The starting design was a 120-residue nanobody modelled against a YncE family protein from Myxococcia.

Target sequence: MYLANRTPPSLQVYDTSLGPTGVPRNVATGSSDICRAASSLTVFDPGAGERAYVTCFQDGQVYVVDPSGQTQVDDIVTVGRGPYGVAGIMGRKQLFVSNFLEDTIAVIDVDPTSRTRNRVVLRIGIPRAP

Starting design: QVKLQQSGGGLVQPGGSLRLSCAASESISSINVMGWYRQAPGNQRELVATIDFFGNTNYADSVKGRFTISRDNAKNTVYLQMNNLEPGDTAVYYCNLLEIGSGGRLLGYWGQGTQVTVSS

The binder's CDR3 made backbone hydrogen bonds with target Gly30, Ser32 and Ile34, and set Ile100 and Leu106 against aliphatic side chains. CDR1 and CDR2 met the target strand from Ser39 to Val43, while the framework reached target Phe44 and Glu50. Numbering is sequential along each chain, without an antibody scheme. All structures and binding effects described here were computed, not measured.

The first step, Asn58Ile/Tyr109Lys, replaced a CDR2 asparagine that grazed target Thr42, Val43, Gly88 and Met90, and a CDR3 tyrosine resting on target Thr29. What followed for predicted binding was severe impairment. No reliable pose emerged, and neither substitution could be blamed alone.

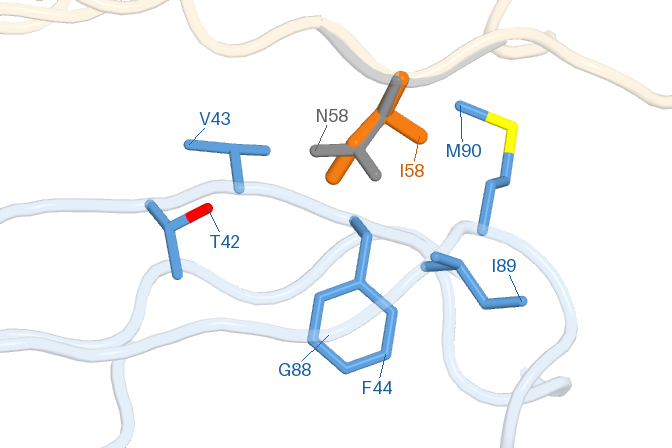
Asn58Ile is overlaid on the earlier pose near target Thr42, Gly88 and Met90, with the old side chain gray, the new one orange and target residues blue. Here and below, any dashes link polar atoms that lie close in one sampled model; some don't hold up in repeat predictions, and the text doesn't count them.

Gly103Ile/Gly104Leu altered two CDR3 glycines, the first brushing target Arg36 and the second pairing with the backbone of target Ile34. Following this step, predicted binding was reduced. The binder could not be placed with confidence; two adjacent bulky residues may have restricted the loop.

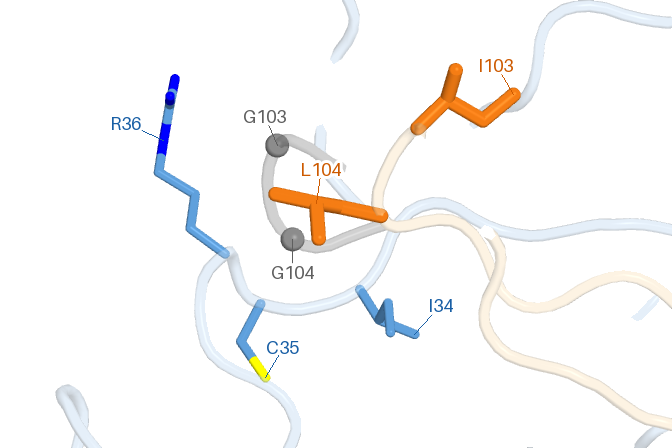
Gly103Ile/Gly104Leu is shown with target Ile34, Cys35 and Arg36.

Gly108Asn added a side chain where CDR3 paired with the backbone of target Gly30. Judged against the starting design, it conferred improved binding in the model, and the variant became the working design. In a shifted pose, Asn108 kept that pairing and added hydrogen bonds to target Thr29, Thr71 and the Pro67 backbone. Its amide probably reached polar groups that glycine could not.

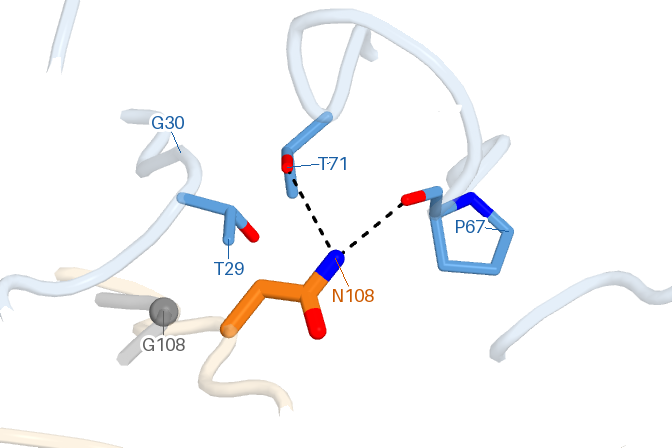
Gly108Asn is shown with target Thr29, Gly30, Pro67 and Thr71.

Leu106Tyr changed a CDR3 residue that paired with the backbone of target Ser32 and nestled against target Ile34, Leu41 and Val65. When it was introduced into the working design, predicted binding was greatly weakened. No dependable pose resulted, but a large ring bearing a hydroxyl plausibly suited this aliphatic patch poorly.

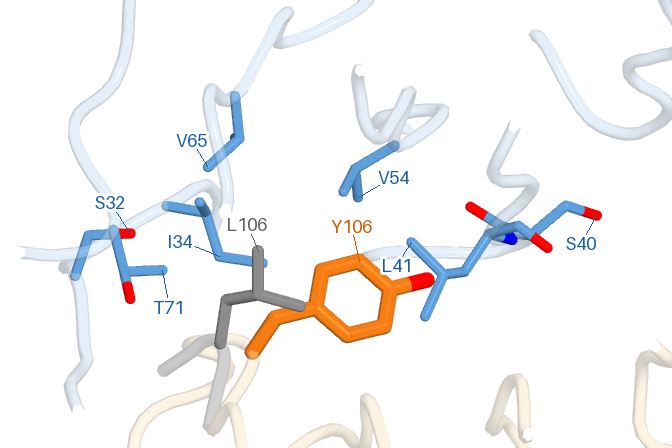
Leu106Tyr is overlaid on the earlier pose beside target Ile34, Leu41 and Val65.

Ile31Gly/Val33Asn replaced CDR1 residues that lay against target Ser39 and Ser40, and target Leu41 to Val43, respectively. With these substitutions, the binder was predicted to grip the target worse. The pose moved, leaving Gly31 only skimming target Leu41 and Asn33 on target Leu41 and Val43. Reduced hydrophobic cover of the strand was a likely cause.

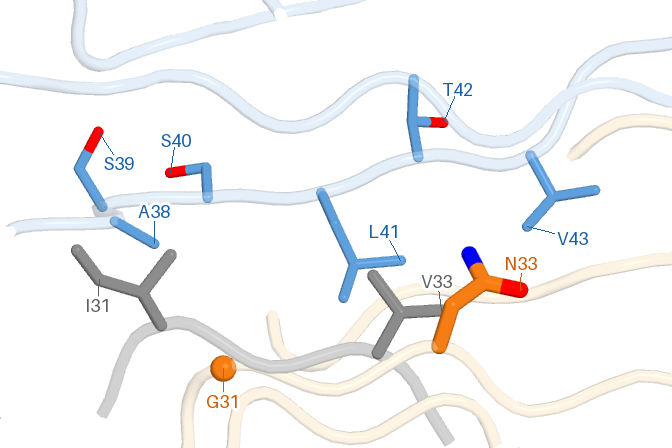
Ile31Gly/Val33Asn is shown along target Ala38 to Val43.

Gly104Asn/Leu106Phe changed the glycine bonded to target Ile34 and the leucine on the aliphatic patch. With both in place, the binder was expected to underperform the working design. Both backbone pairings survived a shift in pose, and Asn104 engaged target Arg36. Phe106 met target Leu41, Ala52, Val65 and Thr71 but left Ile34, suggesting an altered fit, although its effect was not isolated.

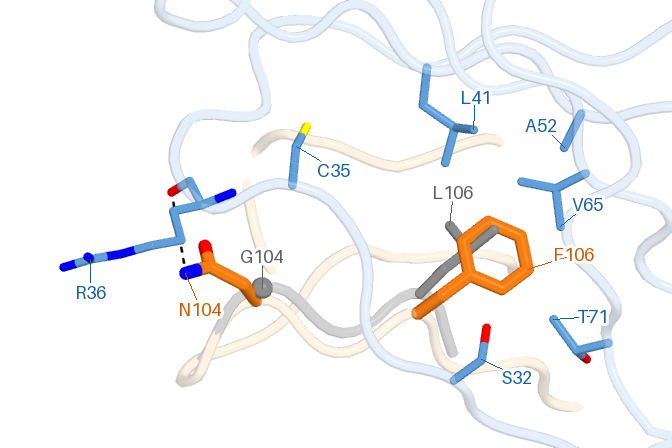
Gly104Asn/Leu106Phe is shown with target Arg36, Leu41, Ala52 and Val65.

Gly104Ser changed the same glycine, the partner of target Ile34, on its own. The prediction was no net effect on binding. The pose shifted, and Ser104 kept the backbone bond while touching target Arg36, so glycine appeared dispensable here.

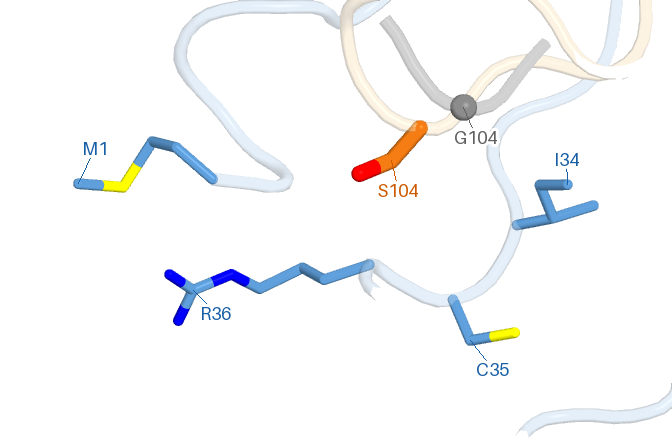
Gly104Ser is shown with target Ile34, Cys35 and Arg36.

Thr50Phe/Tyr59Ser replaced a CDR2 threonine that touched target Val43 and hydrogen-bonded to its backbone, along with a tyrosine grazing target Met90. Following this step, computed binding was sharply reduced. No pose was trustworthy. Exchanging a small hydrogen-bonding residue for a ring may have crowded the strand, though Ser59 could have contributed.

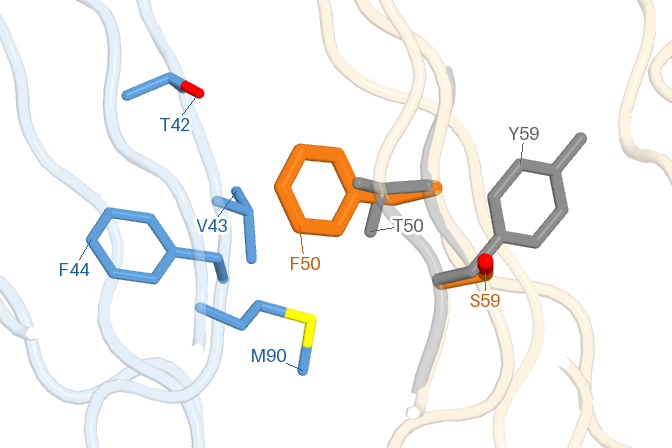
Thr50Phe/Tyr59Ser is overlaid on the earlier pose near target Val43, Phe44 and Met90.

Tyr59Phe/Glu99Ile altered CDR2 and CDR3 residues in marginal contact with target Met90 and Leu41, respectively. Against the working design, the pair conferred greatly diminished predicted binding. The pose was uncertain, and such faint original contacts did not explain the loss.

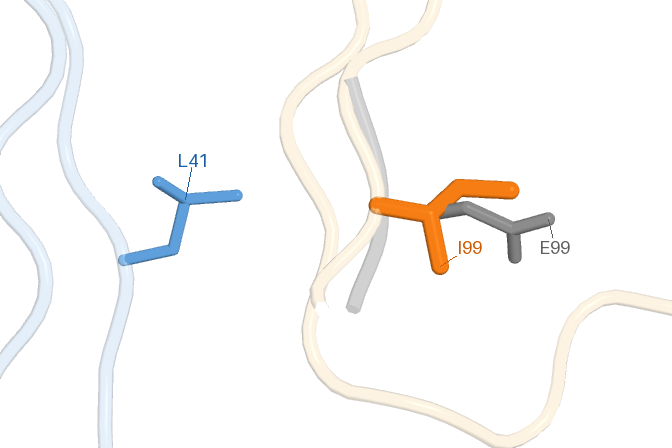
Glu99Ile is overlaid on the earlier pose beside target Leu41.

Gly104Asn/Leu106Met returned to the CDR3 residues paired with target Ile34 and Ser32. When it was introduced, modelled binding was greatly weakened, and no convincing pose remained. Since Asn104 had cost less alongside Phe106, flexible methionine seemed a poorer match for the aliphatic patch than phenylalanine.

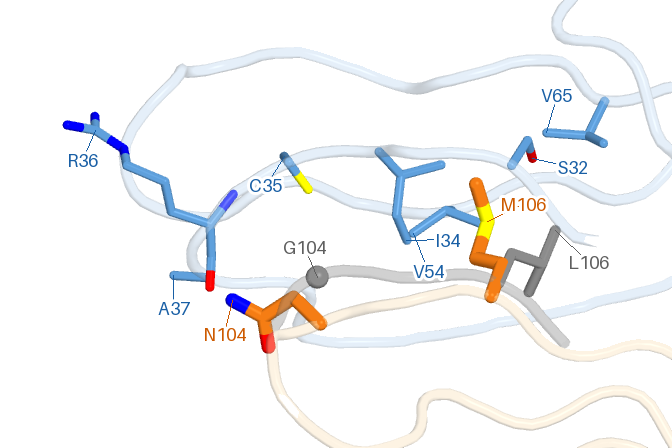
Gly104Asn/Leu106Met is overlaid on the earlier pose near target Ser32, Ile34, Arg36 and Val65.

Leu98Phe enlarged a CDR3 residue lying against target Leu41. With it, the binder was expected to hold the target less well. Phe98 settled on target Val43 and Pro67, while binder Asn108 lost its hydrogen bonds to target Pro67 and Thr71. The ring probably shifted the binder at the expense of those bonds.

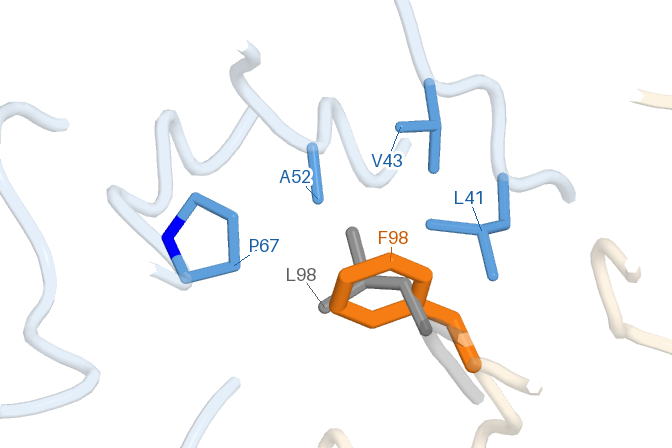
Leu98Phe is shown with target Leu41, Val43, Ala52 and Pro67.

Asp52Phe replaced a CDR2 aspartate that only brushed target Leu41. With it in place, the binder was predicted to fall far short of the working design. No reliable pose was found; perhaps the ring was too bulky to sit beside the strand.

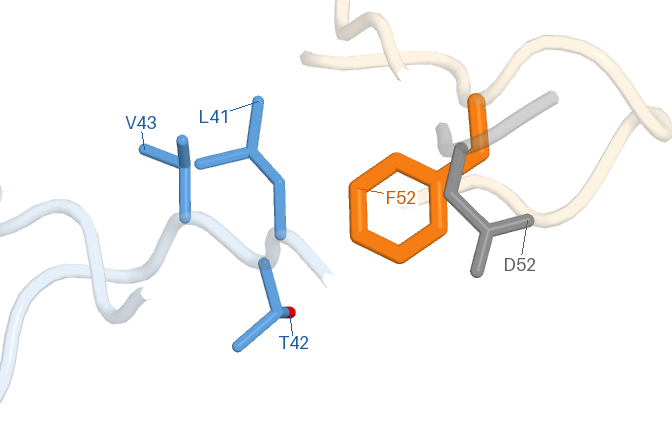
Asp52Phe is shown with target Leu41, Thr42 and Val43.

Asn32Arg/Gly104Arg changed a CDR1 residue skimming target Leu41 and the glycine paired with target Ile34. What followed for computed binding was enhancement, and both substitutions were carried forward. Arg32 remained peripheral, while Arg104 lay against target Ile34 and Arg36 despite the latter's like charge. In the shifted pose, binder Ser30 hydrogen-bonded to the backbones of target Ser39 and Leu41, while binder Ile31 and Leu47 lost packing. The new strand bonds may have helped, but neither arginine could be credited alone.

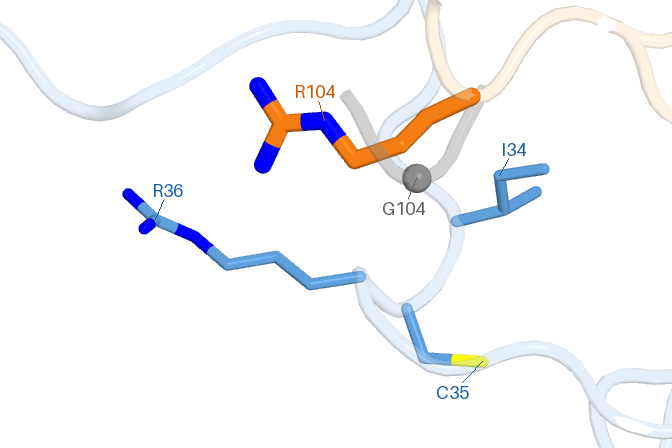
Gly104Arg is shown with target Ile34, Cys35 and Arg36.

Glu99Asp/Leu107Phe altered a CDR3 glutamate grazing target Leu41 and a leucine without a consistent partner. Following this step, predicted binding was reduced. Asp99 made no lasting contact, Phe107 met target Ser31, and binder Arg105 gained a salt bridge to target Asp33. However, the shift cost binder Ser30 its hold on the strand, which may have outweighed those gains.

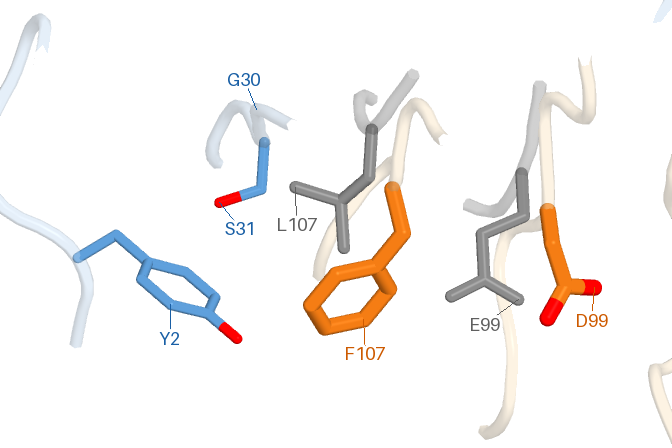
Glu99Asp/Leu107Phe is shown near target Tyr2, Gly30 and Ser31, with the old binder overlaid on the new pose.

Ile100Tyr replaced a CDR3 residue seated against target Ala38, Leu41 and Val54. Judged against the working design, it conferred much weaker predicted binding. The model gave no dependable placement, and tyrosine was probably too long or too polar for this nonpolar site.

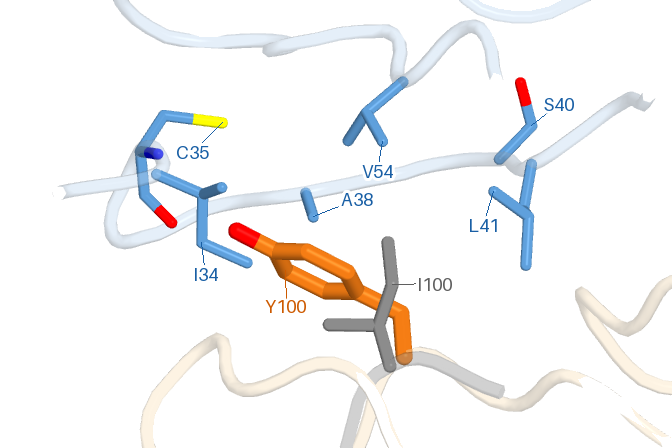
Ile100Tyr is overlaid on the earlier pose among target Ala38, Leu41 and Val54.

Asp52Asn neutralized the CDR2 aspartate, which by then touched and hydrogen-bonded to target Thr42. When it was introduced, modelled binding improved, and it was kept. Asn52 stayed against Thr42 and bonded to the backbones of target Leu41 and Val86. Unlike a carboxylate, an amide can donate hydrogen bonds to backbone carbonyls, which likely explained the gain. As the pose adjusted, binder Thr50 bonded to target Val43, and binder Asn56 exchanged a bond to target Val86 for one to Thr42.

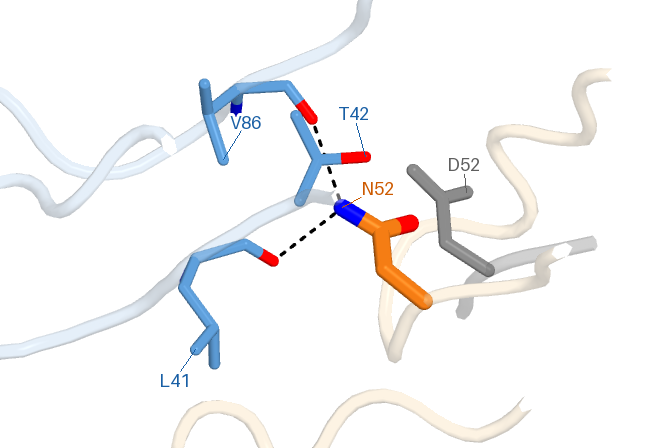
Asp52Asn is shown with target Leu41, Thr42 and Val86.

Asn56Ile replaced a CDR2 residue that lay on target Ala87 and Gly88 and hydrogen-bonded to target Thr42 and the Gly88 backbone. With it, the binder was predicted to grip the target worse. Ile56 retained only the Ala87 contact, and binder Asn58 lost its bonds to target Gly88 and Met90 as the pose moved. Removing one amide apparently loosened a wider polar network.

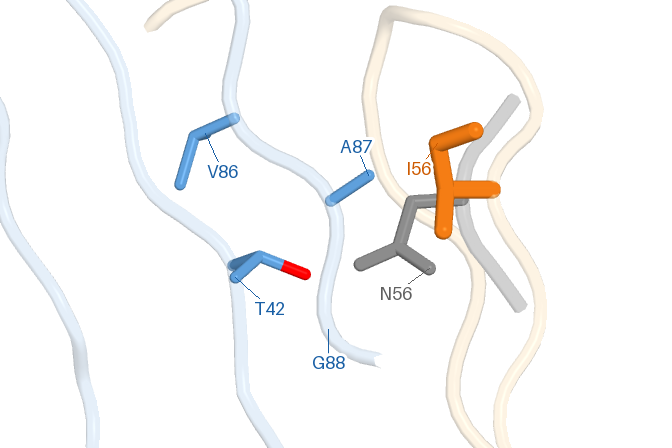
Asn56Ile is shown with target Thr42, Val86, Ala87 and Gly88.

The best design overall carried Asn32Arg/Asp52Asn/Gly104Arg/Gly108Asn. It had a confidently modelled interface and was predicted to bind far better than the starting design.

Final design: QVKLQQSGGGLVQPGGSLRLSCAASESISSIRVMGWYRQAPGNQRELVATINFFGNTNYADSVKGRFTISRDNAKNTVYLQMNNLEPGDTAVYYCNLLEIGSGRRLLNYWGQGTQVTVSS

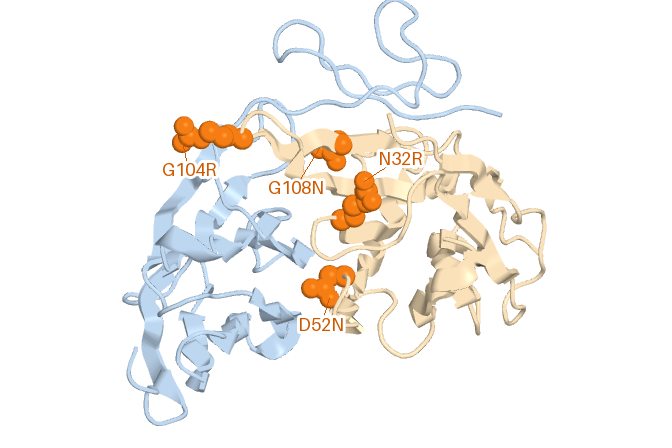
The final complex is shown with the target pale blue, the binder pale orange and side chains that differ from the start as orange spheres.

The predictions favored a binder that met the target's exposed backbone with small polar residues. Binder Ser30, Thr50, Asn52, Asn56 and Asn58 hydrogen-bonded along target Ser39 to Val43 and Val86 to Met90, while Asn108 reached target Pro67. Aliphatic side chains were favored at binder Val33, Leu98, Ile100 and Leu106, covering the hydrophobic surface around target Ile34, Leu41, Val43, Val54 and Val65. Binder position 104 was more permissive, accepting serine and, together with Arg32, benefiting from arginine. The predictions argued against aromatic rings at binder positions 52, 98, 100 and 106, and possibly 50, against methionine at 106, and against trading the amide of Asn56 for a hydrophobic side chain.